User: The target is a DUF2023 family protein from Bacteroides.

Its sequence is: MGNGGNIPGEVKIFMNHLYEFKKGVRNMVLYTVKREHEGFMTQRLENQDISYIIQEVGETKINLFFGKPECLEAIRHMILRPLNQLTPEEDFILGAMLGYDICQQCKRYCGKRRA

The starting nanobody, numbered sequentially rather than by an antibody scheme, is: QVQLQESGGGLVQPGGSLRLSCAASGFISSFSDMSWVRQAPGEGREWVSTINADGTSIYYADSVEGRFTIARDNVKNTLYLLMDSLKSDDTAVYYCARAERISPRYLRVYWGQGTQVTVSS

Structure prediction before any mutation:
């Protein structure tokens, strides 16, 4: 749900992710967003020769991964299952590749492992 | 668009066997990775098994390893799950998933509609 006559907040967030990727701040992005924005986002990525993966999340949302081809290749087998079903090690690898705060990723990993 | 249809589910006794099929139709490439995922009543989806495009890399969840066998037929565009030594805990709707390359840059994950497997004594 965006503002009526303004650019939706979800689109602004996507454009910022795209900008950061193009500047080299991140090599792969995961953005969970309403599926209504899929066409706009994928067209922008296609126009700039950026590779991407679409994974449906329920009925109304998608996970959009976009990034360098080698990063997307590294996660191909992970995306064939729900992201909440990744092993703790896979979840950590994904978070690290996405450039998430490493301390938060470590805390998350330790919380998922058995003693 | 890719359409996935599972079949082969049914009612089976504990210790029994079933073979599930997932037929892919529509815009199909020969190089897609595929998987099985299941959902028991009142639970989230649980990953079961994955097979890569040429069948050389196969993975199983711990709960099914040694009992289930994933296979694919790239001529028929069909994924199989051979289920042996079935237990009541295997009762679920089984879905297939396919990662289809739509263009050089675009990979999309499709899900099937599911087939019911019920294991009861």
């Amino acid at each position: 749900m965006g503002n009526g006559g303004n650019i939706p907040g979800e689109v602004k967030i996507f454009m910022n992710h795209l900008y950061e990727f193009k500047k080299g701040v991140r090599n792969m992005v995961l953005y969970t967003v309403k599926r209504e924005h899929e066409g706009f986002m994928t067209q922008r990525l296609e126009n700039q020769d950026i590779s991407y993966i679409i994974q449906e999340v329920g009925e109304t949302k998608i996970n959009l991964f976009f990034g360098k081809p080698e990063c997307l290749e590294a996660i191909r087998h992970m995306i064939l299952r729900p992201l909440n079903q990744l092993t703790p090690e896979e979840d950590f690898i994904l978070g690290a590749m996405l450039g998430y705060d490493i301390c938060q990723q470590c805390k998350r990993y330790c919380g998922k492992r058995r003693a | 668009q890719v359409q996935l249809q599972e079949s082969g589910g049914g009612l089976v006794q504990p210790g029994g066997s079933l073979r599930l099929s997932c037929a892919a139709s529509g815009f199909i490439s020969s190089f897609s990775d595929m998987s099985w995922v299941r959902q028991a009543p009142g639970e989230g989806r649980e990953w079961v098994s994955t097979i890569n495009a040429d069948g050389t890399s196969i993975y199983y969840a711990d709960s099914v390893e040694g009992r289930f066998t994933i296979a694919r037929d790239n001529v028929k565009n069909t994924l199989y799950l051979l289920m042996d030594s079935l237990k009541s805990d295997d009762t679920a709707v089984y879905y297939c998933a396919r990662a289809e390359r739509i263009s050089p840059r675009y990979l999309r994950v499709y899900w099937g509609q599911g087939t019911q497997v019920t294991v009861s004594s």

Structures and binding changes alike are computed predictions, not laboratory measurements.

The binder's Tyr106, in CDR3, rests against the target's Tyr52 and Ile54. True or false: Tyr106Gly would cost the binder some of its predicted binding.

Expert: False; it is predicted to gain binding, and this mutant becomes the running best. Gly106 only grazes target Glu46 and Tyr52, but binder Ser103 gains a hydrogen bond to that tyrosine, and the backbone of binder Arg105 bonds to the glutamate. Removing the ring probably lets the loop settle differently, outweighing some lost packing.

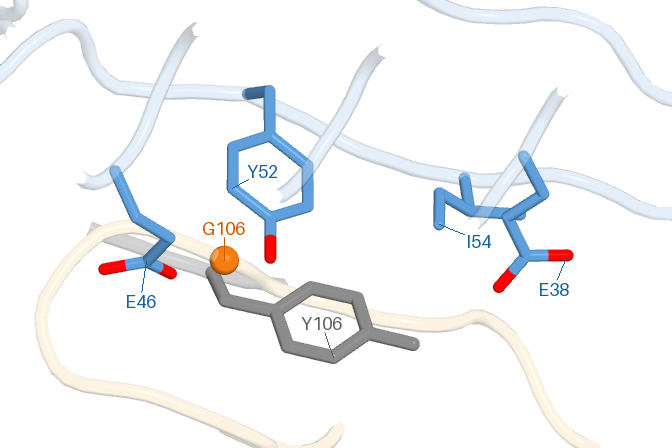
Tyr106Gly, with the old side chain gray, the new one orange, and target Glu38, Glu46, Tyr52 and Ile54 blue. These views use one predicted model apiece and draw its polar contacts as dashes; a bond that most other predictions lack is treated as absent in the text.

User: Ala99, in CDR3, lightly brushes target Ile79 and Leu80. True or false: the Ala99Leu mutant is predicted to bind less tightly than the running best.

Expert: False; it is predicted to bind more tightly, so Leu99 is carried forward with Gly106. The leucine lies against target Arg76. Its longer nonpolar side chain plausibly reaches the arginine's hydrocarbon stem, which alanine is too short to cover.

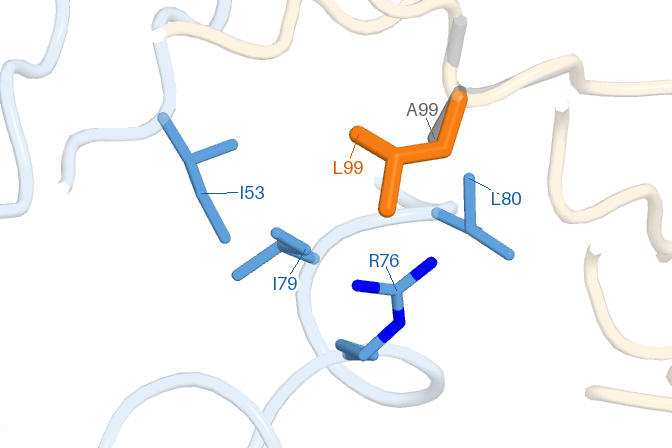
Ala99Leu beside target Ile53, Arg76, Ile79 and Leu80.

User: Ser35 in CDR1 grazes target Leu80, Ala53 in CDR2 has no lasting contact, and Ser103 in CDR3 hydrogen-bonds to target Glu46 and Tyr52. Judge Ser35Tyr/Ala53Asp/Ser103Gly: does predicted binding drop?

Expert: No, predicted binding climbs, and all three replacements join the running best. Tyr35 leans on target His77 and Leu80, Asp53 finds no steady partner, and Gly103 just skims target Glu46. In the framework, Val37 meets target Leu80, while Arg45 bonds to the backbone of target Met78 and Arg81. The added packing may explain the gain, but this mutant alone cannot apportion the credit.

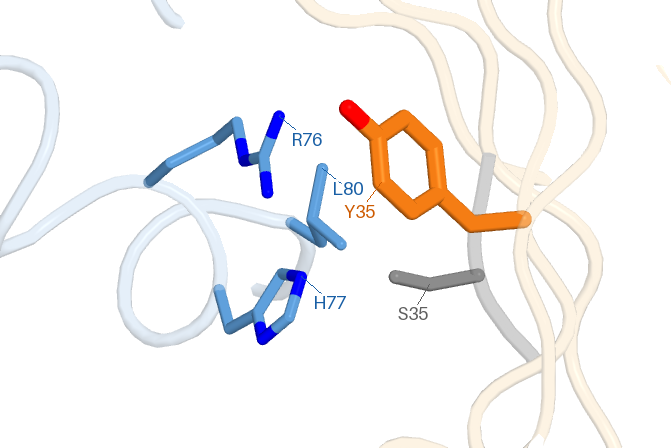
Ser35Tyr beside target Arg76, His77 and Leu80.

User: In CDR3, Arg105 forms a salt bridge with target Asp49 and pairs backbones with target Tyr52. Gly106's backbone bonds to target Glu46, and Val109 pairs with target Ile54 while touching Leu80. Is Arg105Lys/Gly106Arg/Val109Glu predicted to be a stronger binder?

Expert: No, it is predicted to be far weaker, and the running best stands. No reliable pose emerges, so there are no new contacts to interpret. Crowding at binder position 106 or a charge beside target Leu80 could be responsible, but the effects are not separated here.

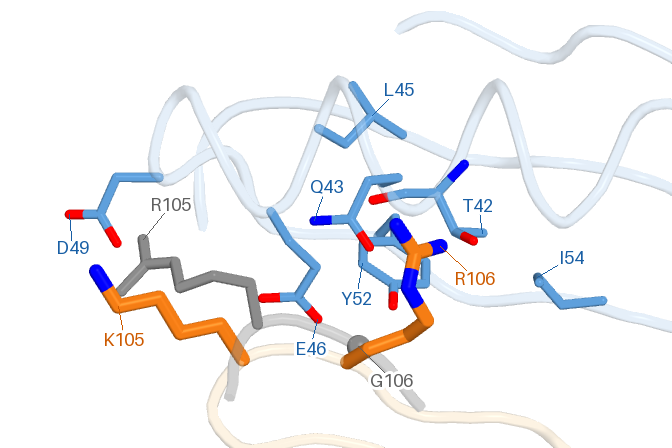
Arg105Lys and Gly106Arg, laid onto the earlier design's pose, near target Glu46, Asp49, Tyr52 and Ile54.

User: Tyr35 in CDR1 sits against target His77 and Leu80. Were the binder to carry Tyr35Ser, how would it fare relative to the running best?

Expert: Likely worse, by the prediction, so Tyr35 stays. Serine hardly reaches target Leu80. Binder Val37 loses that leucine too, and binder Arg45 loses its bonds to the backbone of target Met78 and Arg81. This reversal isolates the tyrosine's contribution and suggests that its ring both covers the target's surface and helps seat the framework.

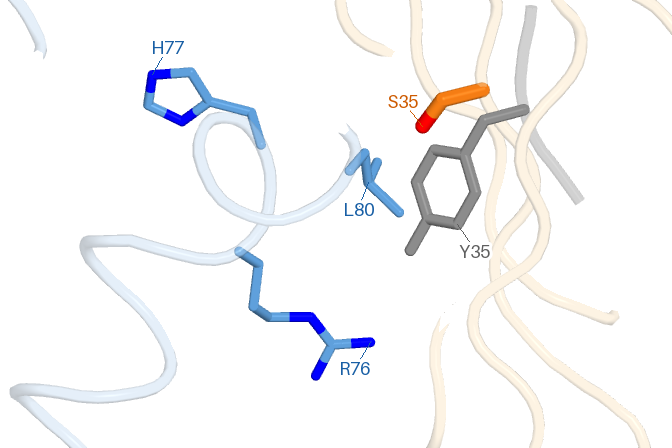
Tyr35Ser beside target Arg76, His77 and Leu80.

User: Thr56, in CDR2, makes no steady contact with the target. True or false: Thr56Ser would cost some predicted binding.

Expert: False; predicted binding is retained, and the running best keeps its threonine. Serine also has no lasting partner, so losing a methyl group here probably changes little that the target encounters.

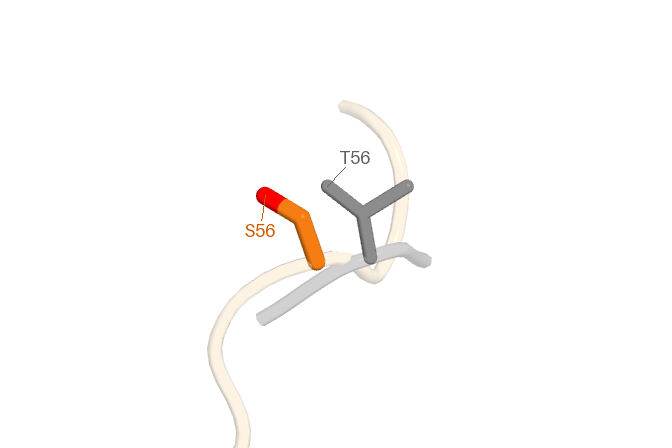
Thr56Ser, with no target residue close enough to be drawn.

User: Val109 in CDR3 pairs its backbone with target Ile54 and nestles against target Leu80. True or false: the Val109Thr mutant is expected to bind less tightly than the running best.

Expert: True, it is expected to bind less tightly, and valine stays. Threonine preserves the backbone pairing but loses target Leu80, as does binder Val37, while binder Tyr35 comes off target His77. Threonine has nearly valine's shape, so the likely trouble is a polar hydroxyl where a methyl group suits the nonpolar surroundings.

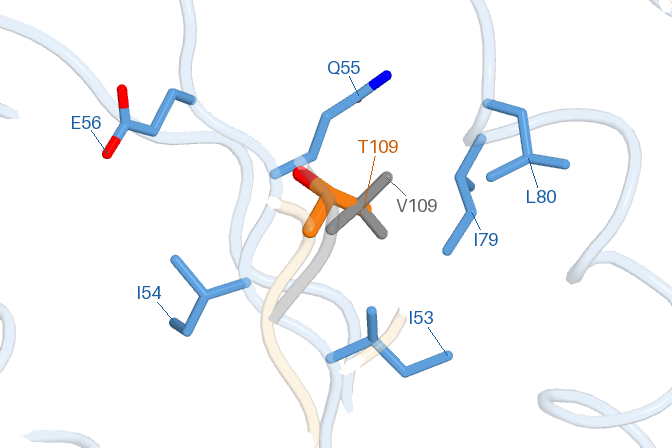
Val109Thr among target Ile53, Ile54, Gln55, Glu56, Ile79 and Leu80.

User: Ile102, in CDR3, touches target Tyr52. Judge the Ile102Tyr mutant: does modelled binding drop?

Expert: Yes, modelled binding drops sharply, so isoleucine is kept. The new tyrosine still touches target Tyr52, reaches Ile54 and hydrogen-bonds to Glu38. However, framework Val37 loses target Leu80, and framework Arg45 loses its bonds to target Met78 and Arg81. The larger ring may gain its local contacts by shifting the rest of the binder, though the contacts do not fully explain so large a fall.

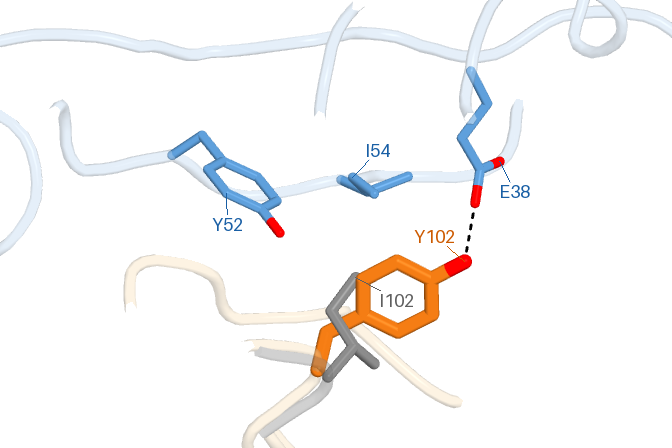
Ile102Tyr beside target Glu38, Tyr52 and Ile54.

User: Take CDR3's Val109 again, with its backbone bond to target Ile54 and its contact with Leu80. Is the Val109Trp mutant predicted to be a stronger binder?

Expert: No, it is predicted to be weaker and is set aside. Tryptophan keeps those contacts and adds a hydrogen bond to the backbone of target Arg76. Binder Trp47 takes over from Val37 against target Leu80, and binder Arg45 lets go of the backbone at target Met78 and Arg81. Together with the threonine result, this suggests a site suited to something both compact and nonpolar.

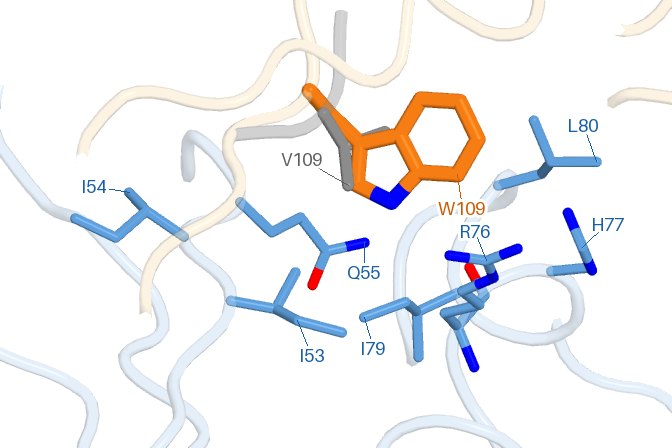
Val109Trp among target Ile54, Arg76, His77, Ile79 and Leu80.

User: Arg105 in CDR3 lies along target Glu46, Asp49, Ile50 and Tyr52, forming a salt bridge with the aspartate and bonding through its backbone to the glutamate and tyrosine. Were the binder to carry Arg105Lys, how would it fare?

Expert: It is predicted to be on par with the running best, which keeps arginine. Lysine reproduces the salt bridge, backbone bonds and packing, and also touches target Ser51. Either long, positive side chain appears to serve. This points to the other replacements as the likelier problem in Arg105Lys/Gly106Arg/Val109Glu.

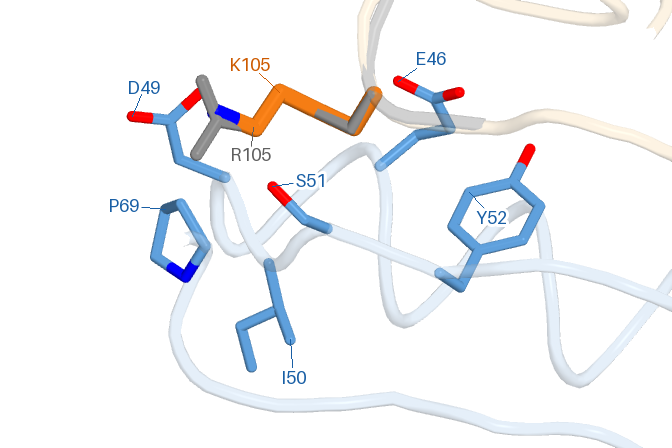
Arg105Lys beside target Glu46, Asp49, Ile50, Ser51, Tyr52 and Pro69.

User: Gly106 in CDR3 hydrogen-bonds through its backbone to target Glu46. True or false: Gly106Asn would cost some predicted binding.

Expert: True, much of the predicted binding is lost, and glycine stays. The binder adopts a different pose, with asparagine only brushing target Asp49, Ser51 and Pro69. Even a modest side chain seems to upset this loop, which may depend on glycine's small size or its unusual range of backbone angles.

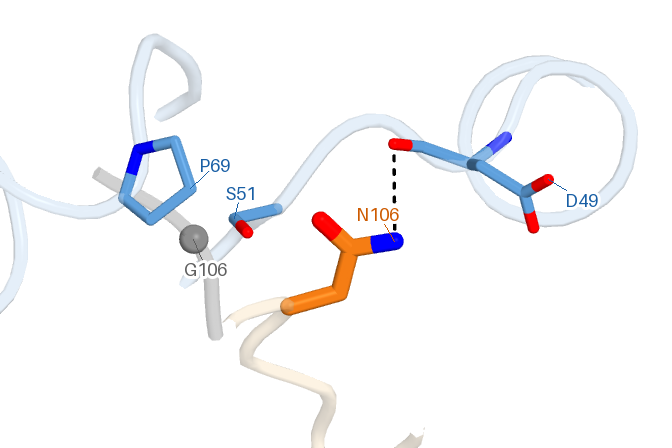
Gly106Asn, with the old binder laid onto the new pose, near target Asp49, Ser51 and Pro69.

User: Tyr35 in CDR1 covers target His77 and Leu80. In CDR3, Leu99 meets target Arg76, while Arg108 forms salt bridges with target Glu38 and Glu56, rests on Ile54 and lies near the target's like-charged Arg35. True or false: Tyr35Gly/Leu99Val/Arg108Pro is predicted to bind less tightly than the running best.

Expert: True, it is predicted to bind far less tightly, and none of these replacements is kept. Its placement is too uncertain to describe contacts. The mutant trims packing side chains, removes a charge and puts proline in a stretch that pairs with a target strand. Any of these could hurt, and none can be singled out.

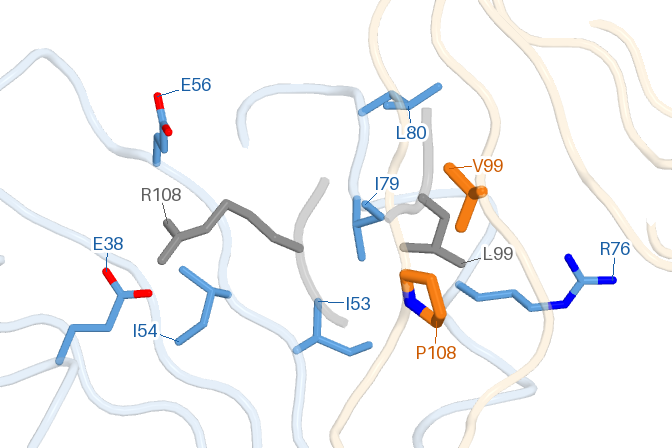
Leu99Val and Arg108Pro near target Glu38, Ile54, Glu56, Arg76 and Leu80.

User: Leu99 in CDR3 lies against the positively charged target Arg76. Judge the Leu99Asp mutant: does computed binding drop?

Expert: Yes, computed binding drops steeply, so leucine remains. Aspartate does form a salt bridge with target Arg76, but binder Tyr35 loses target His77, binder Val37 loses target Leu80, and binder Arg45 rearranges its contacts. Stripping water from a carboxylate probably costs more here than the charge pairing returns. Since leucine also outperforms alanine, nonpolar bulk seems to be what counts.

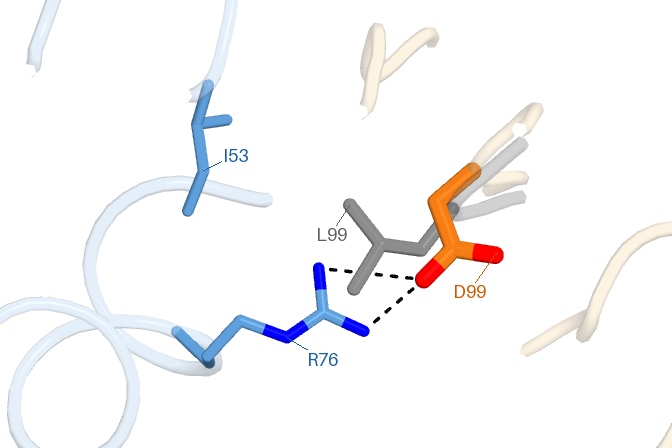
Leu99Asp beside target Ile53 and Arg76.

User: Asp33, in CDR1, makes only glancing contact with target Arg76. Is the Asp33Ala mutant predicted to be a stronger binder?

Expert: No, it is predicted to be weaker, and aspartate is retained. Alanine has no steady contact with the target. So faint a lost contact explains little, but opposite charges attract across a gap, and the aspartate forms a salt bridge with target Arg76 in the starting design. Its charge may still help.

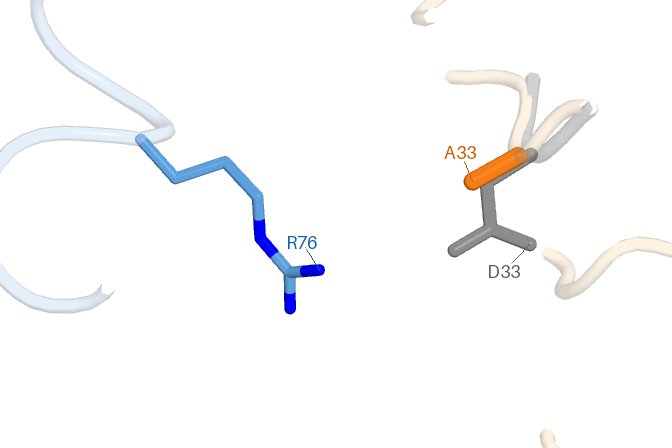
Asp33Ala beside target Arg76.

User: Consider CDR3's Gly106 again, whose backbone bonds to target Glu46. Were the binder to carry Gly106Tyr, restoring the starting residue, how would it fare relative to the running best?

Expert: Likely far worse, according to the prediction, so glycine is kept. The pose changes, and the tyrosine lands on target Asp49 and Ser51 instead of its original partners, Tyr52 and Ile54. As with asparagine, the loop's fit in the running best seems to leave little room for a side chain.

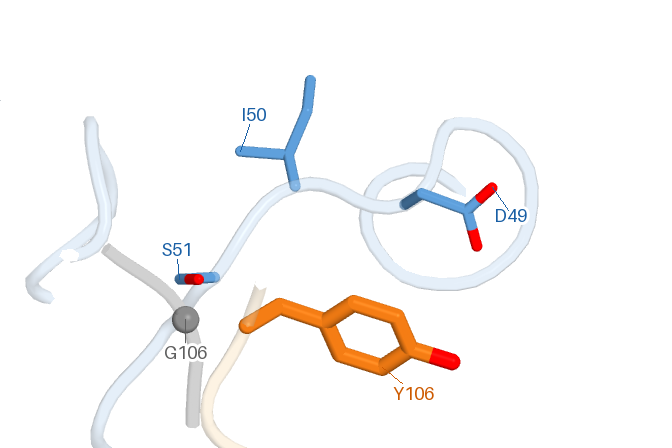
Gly106Tyr, with the old binder laid onto the new pose, near target Asp49, Ile50 and Ser51.

User: Arg105 in CDR3 pairs its charge with target Asp49 and bonds through its backbone to target Glu46 and Tyr52. True or false: Arg105Glu would cost some predicted binding.

Expert: True, some predicted binding is lost, and arginine stays. Glutamate preserves the backbone bonds and packing, and even hydrogen-bonds to target Ser51, but it brings a negative charge close to target Asp49. Given that lysine is tolerated, trading attraction for repulsion is the likely cause.

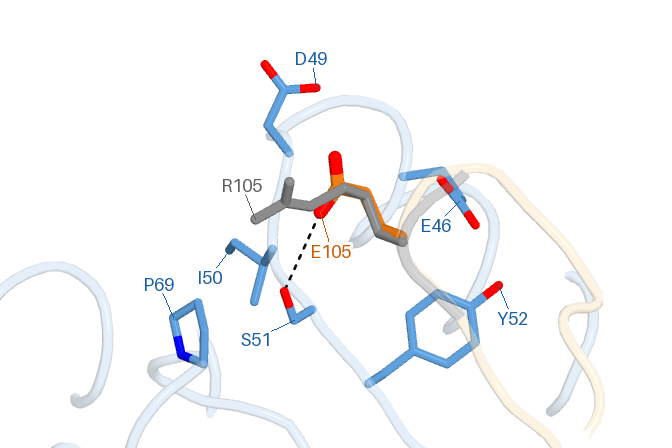
Arg105Glu beside target Glu46, Asp49, Ile50, Ser51, Tyr52 and Pro69.

User: Which design is best overall?

Expert: It carries Ser35Tyr/Ala53Asp/Ala99Leu/Ser103Gly/Tyr106Gly. It is predicted to bind far better than the starting nanobody, with a confidently modelled interface.

Its sequence is: QVQLQESGGGLVQPGGSLRLSCAASGFISSFSDMYWVRQAPGEGREWVSTINDDGTSIYYADSVEGRFTIARDNVKNTLYLLMDSLKSDDTAVYYCARLERIGPRGLRVYWGQGTQVTVSS

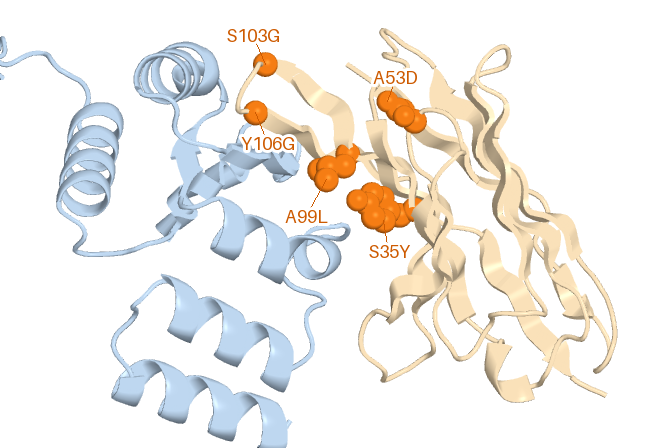
The whole final complex, with the target pale blue, the binder pale orange and the side chains that differ from the start as orange spheres.

User: What does this target want from a binder?

Expert: The predictions favor a CDR3 whose backbone, at positions 105, 107 and 109, pairs with the target strand at Tyr52 and Ile54. Along that loop they favor leucine at 99, isoleucine over tyrosine at 102, arginine or lysine at 105, glycine at 106 and a compact, nonpolar valine at 109. Binder Arg108 complements target Glu38 and Glu56, although it is never replaced alone.

Against the target's Arg76, His77 and Leu80, they favor an acidic residue at binder position 33 and tyrosine's ring at 35, with framework Val37, Arg45, Trp47 and Trp111 extending the interface.

They disfavor side chains at binder position 106, negative charge at 99 or 105, and polarity or bulk at 109. A new hydrogen bond or salt bridge is not enough to improve predicted binding when it comes with a clash of charges or disturbed packing around target Leu80.